The target is the esterase Rv1847/MT1895.

Target sequence: MGGLAAAASAAGIVNGGVYCTIIETLASVGGGVWFGDRGHVVGVNNNTDFLRAVREGSLRGVATPIHQGRSQQLWQVQITDEQDRLVARGQVRLQNLTADGAAKA

Starting antibody Fv, with VH and VL each numbered sequentially: VH: QVHLQQSGAELLRPGTSVKMSCKASGYIFTYYYLGWTKQRPGHGLEWIGDIFSPLDWINYNEKFKGKATLTADKSSSTAYMQFSSLTSEDSAIYYCARMDTYLGFGLYYAYWGQGTSVTVSS VL: DIILTQDELSNPVTSGESVSISCRSSKSLLYSKGNNYLNWFLQRPGQSPQLLIYLASKRYSGVSDRFSGSGSGTDFTLEISRVKAEDVGVYYCQQHYGATSTFGGGTKLEIK

Folding the sequences together gives this model.
């Protein structure tokens, strides 16, 4: 299972909106790494569930690809606590945007 | 090639502060954490903290909270660490390192800067 | 805080021998999918640390197959076979289980 992992303190996460931002960022970084020098990616949908309130300790986020196509990608991101319990999860759809030089190819 | 170029050696007086830099090249700066470690002469490695610039996520070793301040300038691909209220105990080599992952698992520092030597003298 | 304890080697190692370096963690580093978040580094004199092993047992790209890691949970071992002069330095284990990290105290390897 390919993807991106990140870890951070829970102390700065005060509402569900922050989880949406985290999940979008992790998916976009994961998708950007995969798309590489072909261009960049932008998010076009984010669906995030908030499952558990956490106020202290560490959180771990793992972004894994569901689909990586020519035009779009779909990523799943799971946020877990120190007991490996699911705190939040989301799916993010990314649009691949080819580099300016793609028109010349 | 991933490269981390750290700022030059510093000779400082007690009670002052220092800000050192770590300039990244050969990869997309905003895709990875950058961590900082301390090594006093004759001592081992001590983790200070790390920063993930896209989210301004900063993690500190509790020992260094209030002492170290980590920042990043995404436009120049440069991370900074500032130490305040310097004492002789802060005399050390300070390293930056890029944190990598394996297929979404593990967090490890594969790429290291050359180190910045800080000497605090009376 | 996760404390990592490394034992000292009692004597310098003879060139060509094998050596084992231990690391014990105050807390299990085993994650839900069987991965142990323990890394090993070598710091040669005057150099930056070099990653050898990640996830307790995976050799980093370009690292000699004379280095191998093993262990799980709280007890970990770095094995170095056919020790060479270039292996001289200090070996550190490091955990990054959660948002913060710690290093072990280091184990100095000397050859005589």
């Amino acid at each position: 299972m390919g993807g991106l992992a990140a870890a951070a303190s829970a102390a700065g996460i005060v509402n569900g909106g922050v989880y949406c931002t985290i999940i979008e960022t992790l998916a976009s970084v994961g998708g950007g790494v995969w798309f590489g020098d072909r261009g960049h990616v932008v998010g076009v949908n984010n669906n995030t569930d908030f499952l558990r309130a956490v106020r202290e300790g560490s959180l771990r986020g793992v972004a894994t690809p569901i689909h990586q196509g020519r035009s779009q990608q779909l990523w799943q991101v799971q946020i877990t606590d120190e007991q490996d319990r699911l705190v939040a999860r989301g799916q993010v759809r990314l649009q691949n945007l080819t580099a300016d030089g793609a028109a010349k190819a | 090639q991933v490269h981390l170029q750290q700022s030059g050696a510093e000779l400082l007086r007690p009670g002052t502060s220092v800000k050192m830099s770590c300039k990244a090249s050969g990869y997309i700066f905003t895709y990875y954490y950058l961590g900082w470690t301390k090594q006093r002469p004759g001592h081992g490695l001590e983790w200070i903290g790390d920063i993930f610039s896209p989210l301004d996520w900063i993690n500190y070793n509790e020992k260094f909270k209030g002492k170290a301040t980590l920042t990043a300038d995404k436009s120049s691909s440069t991370a900074y660490m500032q130490f305040s209220s310097l004492t002789s105990e802060d005399s050390a080599i300070y390293y930056c390192a890029r944190m990598d992952t394996y297929l979404g698992f593990g967090l490890y520092y594969a790429y290291w800067g050359q180190g910045t030597s800080v000497t605090v003298s009376s | 805080d996760i404390i990592l304890t490394q034992d000292e080697l009692s004597n310098p190692v003879t060139s060509g021998e094998s050596v084992s370096i231990s690391c014990r963690s105050s807390k299990s580093l085993l994650y839900s999918k069987g991965n142990n978040y323990l890394n090993w580094f070598l710091q040669r004199p005057g150099q930056s640390p070099q990653l050898l092993i990640y996830l307790a047992s995976k050799r980093y790209s370009g690292v000699s197959d004379r280095f191998s890691g093993s262990g799980s949970g709280t007890d970990f071992t770095l094995e170095i076979s056919r020790v060479k002069a270039e292996d001289v330095g200090v070996y550190y284990c490091q955990q990054h289980y959660g948002a913060t990290s710690t290093f072990g105290g280091g184990t100095k390897l000397e050859i005589k």

All structures and binding effects described here are computed predictions, not laboratory measurements.

Q: Is VL alanine 99 to lysine, in CDR-L3, predicted to be a gain-of-affinity substitution?

A: No, predicted affinity falls. VL Ala99 rests against target Ala8, and its backbone hydrogen-bonds to target Ser58. The variant cannot be placed reliably, so the cause is uncertain, but a long, charged side chain may not fit against these strands. The starting design remains the parent.

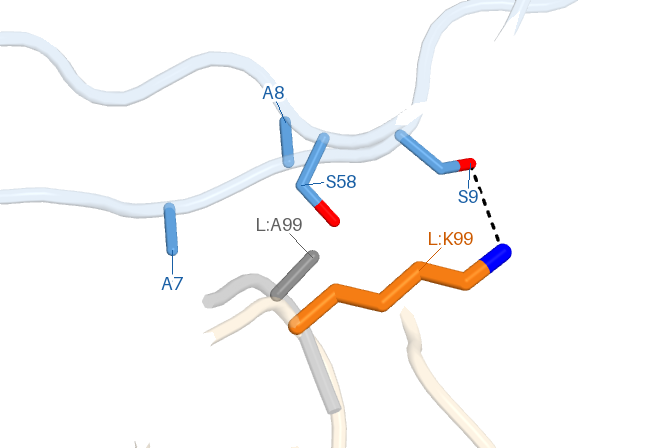
VL alanine 99 to lysine near target Ala8 and Ser58, with the old side chain gray, the new one orange and target residues blue. The close-ups each come from a single predicted structure, whose polar contacts are dashed; the description keeps to bonds found in a majority of the models.

Q: Consider VH leucine 55 to tyrosine, in CDR-H2, with VH leucine 103 to phenylalanine, in CDR-H3. Does the pair raise, lower or preserve predicted binding?

A: It lowers predicted binding sharply. VH Leu55 lies against Thr21, Ile22 and Thr25 of the target's helix, while VH Leu103 only grazes the target's first three residues. The variant has no dependable pose. Aromatic bulk could crowd either site, but the two changes cannot be separated here, and both are dropped.

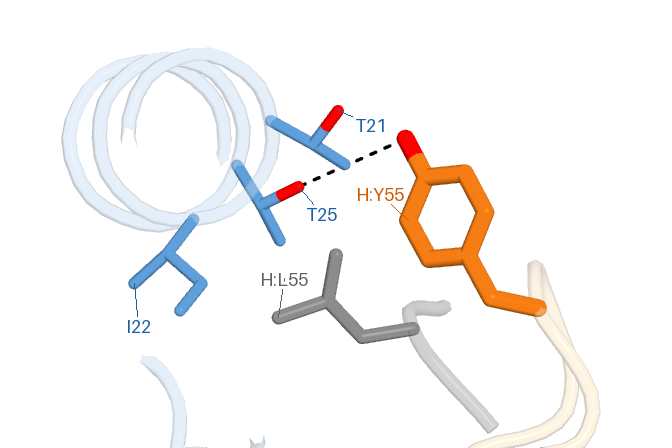
VH leucine 55 to tyrosine near target Thr21, Ile22 and Thr25.

Q: Suppose someone swaps VH asparagine 59 to leucine, in CDR-H2. Would that be a predicted upgrade for binding?

A: No, a predicted downgrade. VH Asn59 hydrogen-bonds to the backbone of target Ser9, which a leucine side chain cannot do. Losing a polar partner for that strand is a plausible cause, although the variant's placement is too uncertain to confirm it. The asparagine stays.

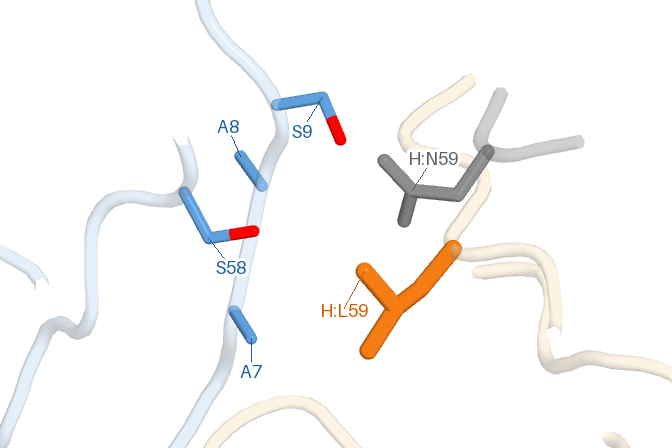
VH asparagine 59 to leucine near target Ala7, Ala8, Ser9 and Ser58.

Q: Is VH leucine 55 to asparagine, together with VH glycine 104 to alanine in CDR-H3, expected to gain affinity?

A: No, expected affinity drops steeply. In the parent, VH Leu55 covers part of the target's helix, and VH Gly104 forms a backbone hydrogen bond with target Gly3. Asparagine offers less nonpolar surface and alanine restricts the loop, so either could matter. No trustworthy pose emerges, and neither change is kept.

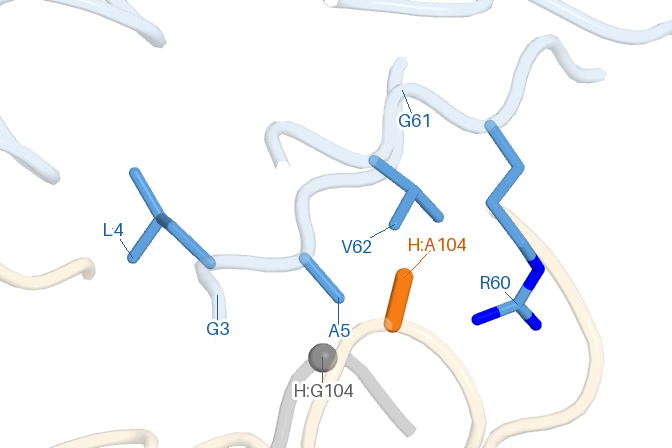
VH glycine 104 to alanine near target Gly3, Leu4, Ala5 and Val62, with the variant laid onto the earlier design's pose.

Q: Consider VH threonine 101 to serine, in CDR-H3. Does it raise, lower or preserve predicted binding?

A: It raises predicted binding. VH Thr101 leans on target Leu4, whereas the serine sits against target Ala5 and hydrogen-bonds to its backbone. Removing the methyl group probably lets the hydroxyl reach the strand. This variant becomes the parent.

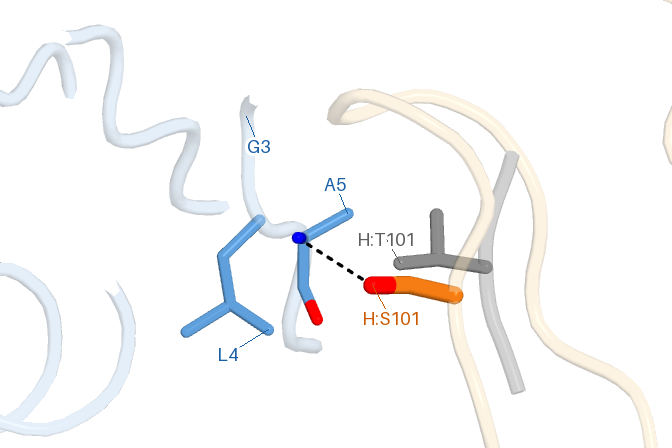
VH threonine 101 to serine near target Gly3, Leu4 and Ala5.

Q: Suppose someone swaps VH tyrosine 31 to threonine, in CDR-H1, and VH serine 101 to leucine. Would that be an upgrade in the model?

A: No, a modelled downgrade. VH Tyr31 spans target Val29, Gly32 and Val33, but threonine reaches only the valines. VH Leu101 gives up the hydrogen bond to target Ala5 and touches target Leu4 instead. VH Leu107 also loses target Ala5, and the VH Phe105 backbone loses its bond to target Arg60. Either change could be responsible, and the parent stands.

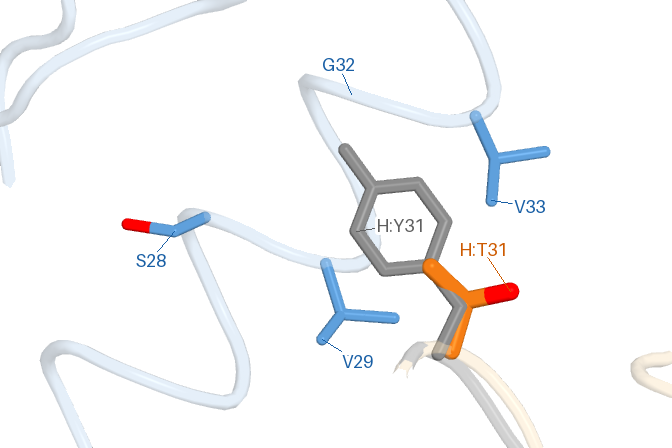
VH tyrosine 31 to threonine near target Val29, Gly32 and Val33.

Q: Is VH leucine 103 to glycine, combined with VL tyrosine 31 to arginine in CDR-L1, predicted to gain affinity?

A: Yes, predicted affinity improves. Where VH Leu103 only skims the target's N-terminus, glycine makes a backbone hydrogen bond with target Gly3. VL Tyr31 lies against target Arg60 and Asp84 and hydrogen-bonds to target Thr80 and the Asp81 backbone. Arginine keeps the Asp81 bond and forms a salt bridge with Asp84, which also gains a bond from the VL Ser32 backbone.

These gains apparently outweigh the positive charge now close to target Arg60 and the loss of two hydrogen bonds, the one to target Thr80 and the one from VH Phe105 to Arg60. Neither change can be credited alone, and both enter the parent.

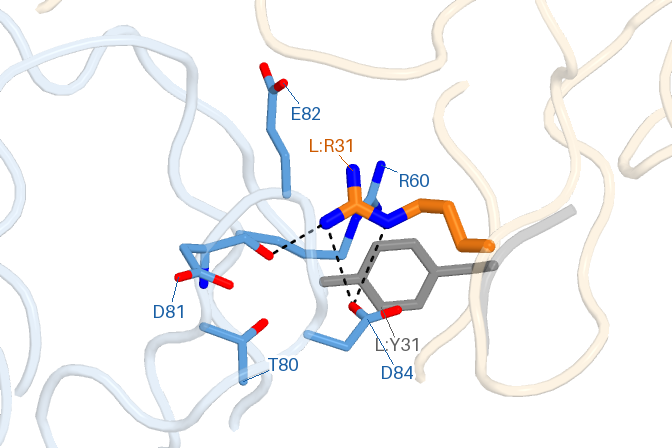
VL tyrosine 31 to arginine near target Arg60, Thr80, Asp81 and Asp84.

Q: Consider VH proline 54 to isoleucine, in CDR-H2. Does it raise, lower or preserve computed binding?

A: It raises computed binding. VH Pro54 hardly reaches target Thr25, while isoleucine settles against both Thr25 and Val29, a helical turn apart. VH Phe52 gains contact with target Leu26. Meanwhile VH Leu55 leaves target Thr21 and Ile22, and VH Asn59 loses its bond to target Ser9. Better nonpolar coverage of the middle of the helix seems worth that trade, and the isoleucine is carried forward.

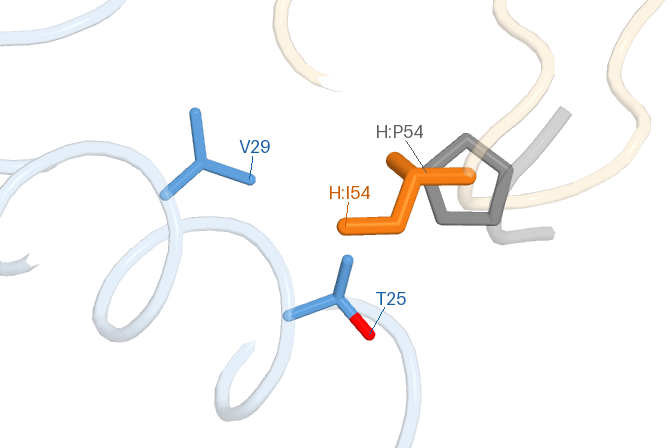
VH proline 54 to isoleucine near target Thr25 and Val29.

Q: Suppose someone swaps VL glycine 98 to threonine, in CDR-L3. Would that be a predicted upgrade?

A: No, the prediction is more of a wash. The glycine brushes target Ala7, Ser58 and Arg60, and threonine is just as loosely engaged with target Ser58 and Glu82. The VL Ala99 backbone gains a bond to target Ser58 and VH Phe105 meets target Val62, without evident benefit. The parent keeps its glycine.

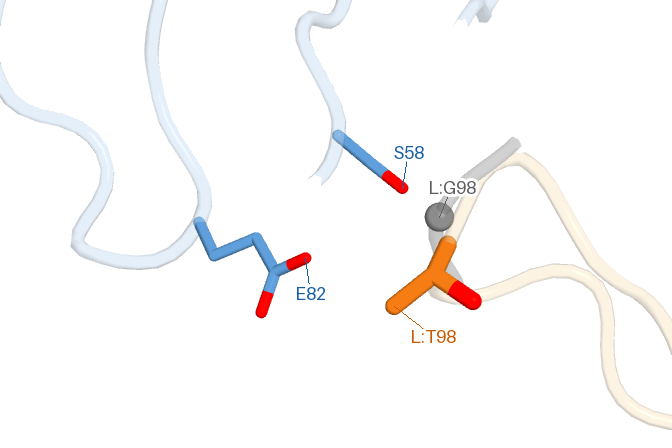
VL glycine 98 to threonine near target Ser58 and Glu82.

Q: Is VH phenylalanine 105 to leucine, in CDR-H3, a gain-of-affinity substitution in the model?

A: No, modelled affinity is about the same. VH Phe105 has only glancing contact with target Ala5 and Arg60. With leucine, the backbone here hydrogen-bonds to target Arg60. The ring appears dispensable, but the new bond brings no clear gain, so the change is not adopted.

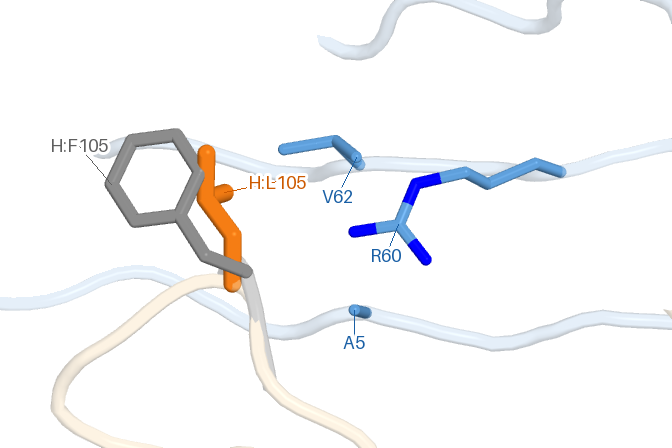
VH phenylalanine 105 to leucine near target Ala5, Arg60 and Val62.

Q: Consider VH tyrosine 102 to methionine, in CDR-H3. Does it raise, lower or preserve predicted binding?

A: It roughly preserves predicted binding. VH Tyr102 has no consistent partner on the target. The flexible methionine reaches target Val33, and VH Phe105 picks up target Val62, but these contacts may be too peripheral to matter. The parent is unchanged.

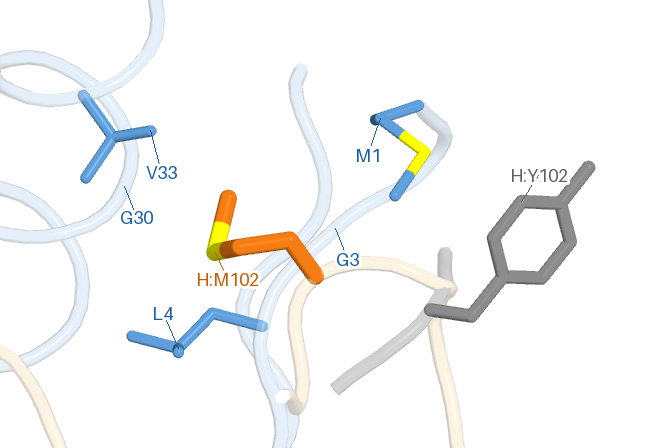
VH tyrosine 102 to methionine near target Leu4, Gly30 and Val33.

Q: Suppose someone swaps VH tyrosine 33 to arginine, in CDR-H1. Would that be an expected upgrade for binding?

A: No, an expected downgrade. VH Tyr33 both lies against target Ala6 and hydrogen-bonds to the backbone of target Ala7. Arginine keeps the bond but loses the packing. VH Phe52 also leaves target Leu26, although VH Asn59 regains target Ser9. This uncharged stretch of strand seems to need the ring as well as the bond, so the tyrosine stays.

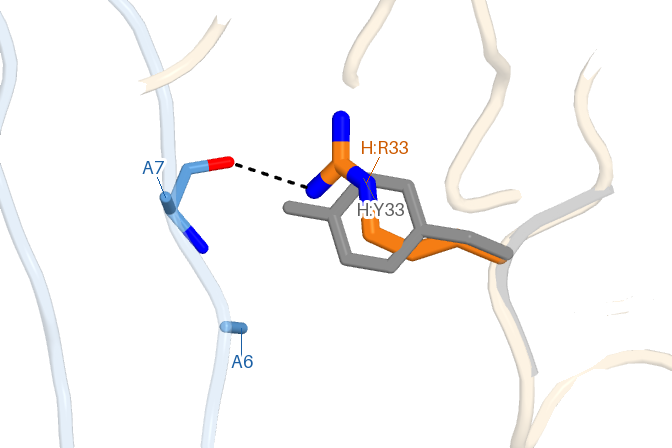
VH tyrosine 33 to arginine near target Ala6 and Ala7.

Q: Is VH tyrosine 31 to glutamate predicted to be a gain-of-affinity substitution?

A: No, predicted affinity is greatly reduced. Of target Val29, Gly32 and Val33, glutamate retains only Val29. Glycine leaves a flat spot on the helix that a ring can cover, whereas a carboxylate probably pays to shed water beside nonpolar residues. The earlier threonine also misses Gly32, consistent with a need for a broad side chain. The change is discarded.

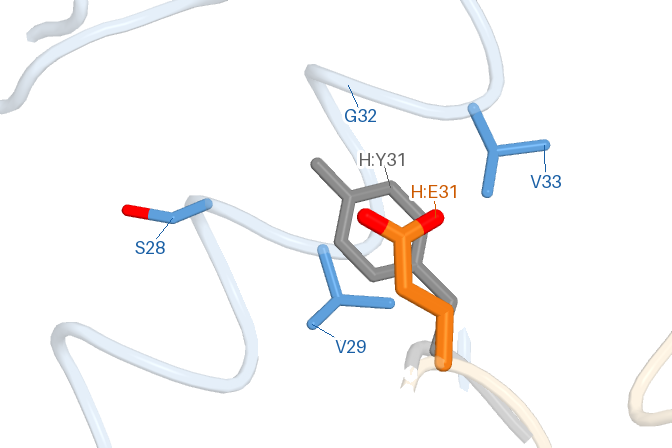
VH tyrosine 31 to glutamate near target Val29, Gly32 and Val33.

Q: Consider VH tyrosine 102 to phenylalanine. Does it raise, lower or preserve modelled binding?

A: It leaves modelled binding about the same. Neither ring holds a lasting contact with the target, so the hydroxyl presumably contributes little. A backbone hydrogen bond appears between VH Gly104 and target Gly3 with no clear effect. The parent retains tyrosine.

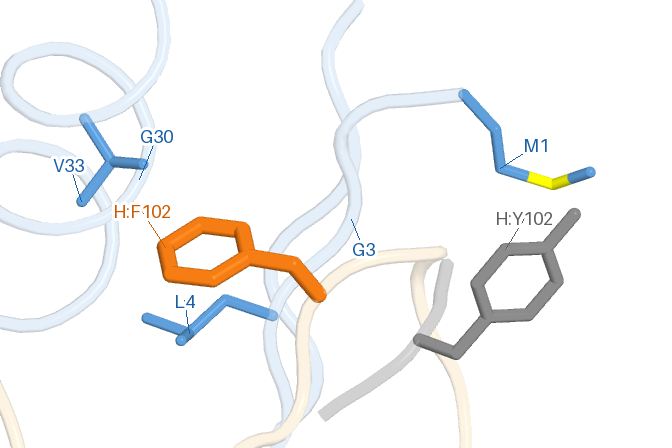
VH tyrosine 102 to phenylalanine near target Leu4, Gly30 and Val33.

Q: Suppose someone swaps VH glycine 104 to alanine on its own. Would that be a predicted upgrade?

A: No, it is predicted to make little difference and is not kept. In this parent, the glycine only grazes target Gly3, Leu4, Ala5 and Val62, and alanine makes no stable contact. Its neighbours may compensate: VH Ser101 and Gly103 gain backbone bonds to target Ala5 and Gly3 respectively, and VH Tyr102 meets target Val33. This casts suspicion on VH Asn55 in the earlier pairing, although that variant has a different parent.

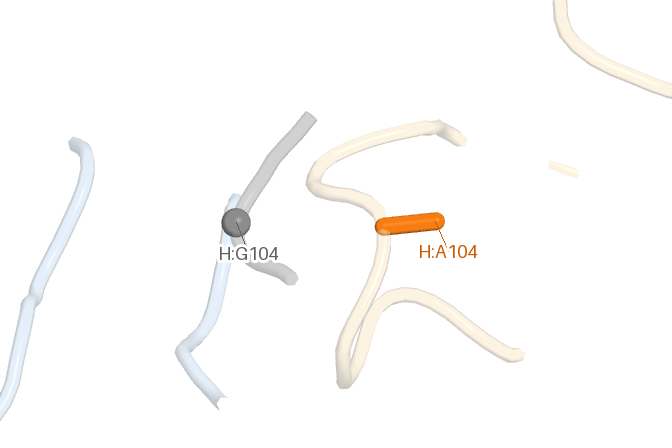
VH glycine 104 to alanine, with the old binder laid onto the new pose and no target residue close enough to be drawn.

Q: Is VH leucine 55 to tyrosine, by itself, expected to gain affinity?

A: No, expected affinity falls. VH Leu55 touches target Thr25, and tyrosine adds target Thr21, while VH Asn59 recovers its bond to target Ser9. However, VH Phe52 loses target Leu26 and VH Ile54 loses target Val29. The larger ring seems to shift CDR-H2 away from these hydrophobic partners, so the leucine stays.

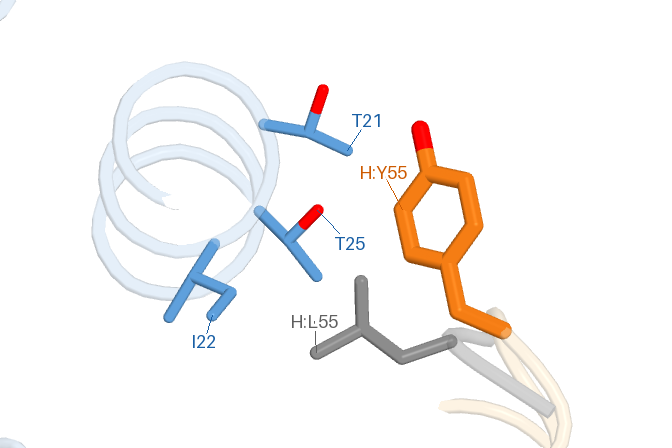
VH leucine 55 to tyrosine near target Thr21, Ile22 and Thr25.

Q: Consider VH phenylalanine 105 to leucine together with VL glycine 98 to threonine. Does the pair raise, lower or preserve predicted binding?

A: It essentially preserves predicted binding, as each change does alone. The VH Leu105 backbone again bonds to target Arg60, where phenylalanine makes only light contact. VL Thr98 stays as marginal as the glycine, and the VL Ala99 backbone again bonds to target Ser58. Combining them brings no evident advantage, and the parent stands.

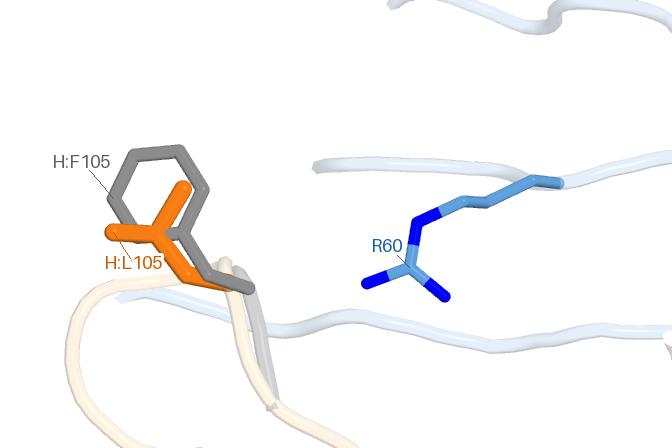
VH phenylalanine 105 to leucine near target Arg60.

The best design overall carries VH proline 54 to isoleucine, VH threonine 101 to serine, VH leucine 103 to glycine and VL tyrosine 31 to arginine. It is predicted to bind far better than the starting design, with moderate confidence in the modelled interface.

Final sequence: VH: QVHLQQSGAELLRPGTSVKMSCKASGYIFTYYYLGWTKQRPGHGLEWIGDIFSILDWINYNEKFKGKATLTADKSSSTAYMQFSSLTSEDSAIYYCARMDSYGGFGLYYAYWGQGTSVTVSS VL: DIILTQDELSNPVTSGESVSISCRSSKSLLRSKGNNYLNWFLQRPGQSPQLLIYLASKRYSGVSDRFSGSGSGTDFTLEISRVKAEDVGVYYCQQHYGATSTFGGGTKLEIK

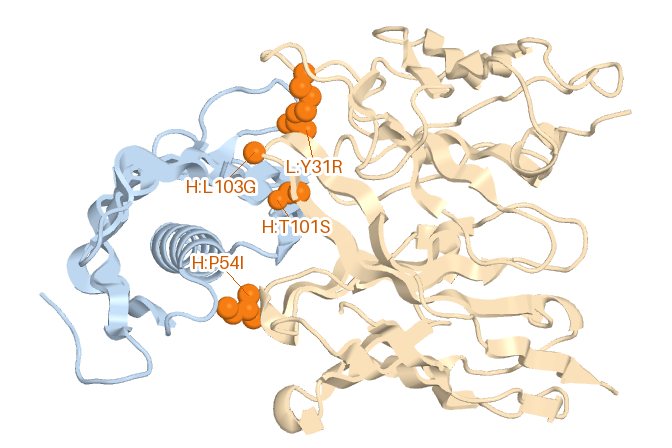
The whole final complex, with the target pale blue, the binder pale orange and side chains that differ from the start as orange spheres.

Along the target's helix, the predictions favor well-fitted nonpolar surface: a broad ring at VH 31 over Val29, Gly32 and Val33, isoleucine at VH 54 against Thr25 and Val29, and leucine beside it at VH 55. VH Phe52 and Trp57 complete this face at target Leu26 and Ile22.

Along the target's alanine-rich strand, they favor side chains that fit closely and can bond to its backbone: serine at VH 101 for Ala5, and tyrosine at VH 33 and asparagine at VH 59, both bonding to Ala7 in the final model. A small residue at VL 99 suits target Ala7 and Ala8.

Target Arg60 is held by VL Tyr37 and the backbones of VL His96 and Tyr97. Beside it, arginine at VL 31 pairs with target Asp84, though it is favored only in combination with glycine at VH 103.

The predictions argue against glutamate at VH 31, arginine at VH 33, lysine at VL 99, leucine at VH 59 and aromatic bulk at VH 55. The changes tried singly at VH 102, 104 and 105 and VL 98 are tolerated but offer no clear predicted gain, even when they add contacts.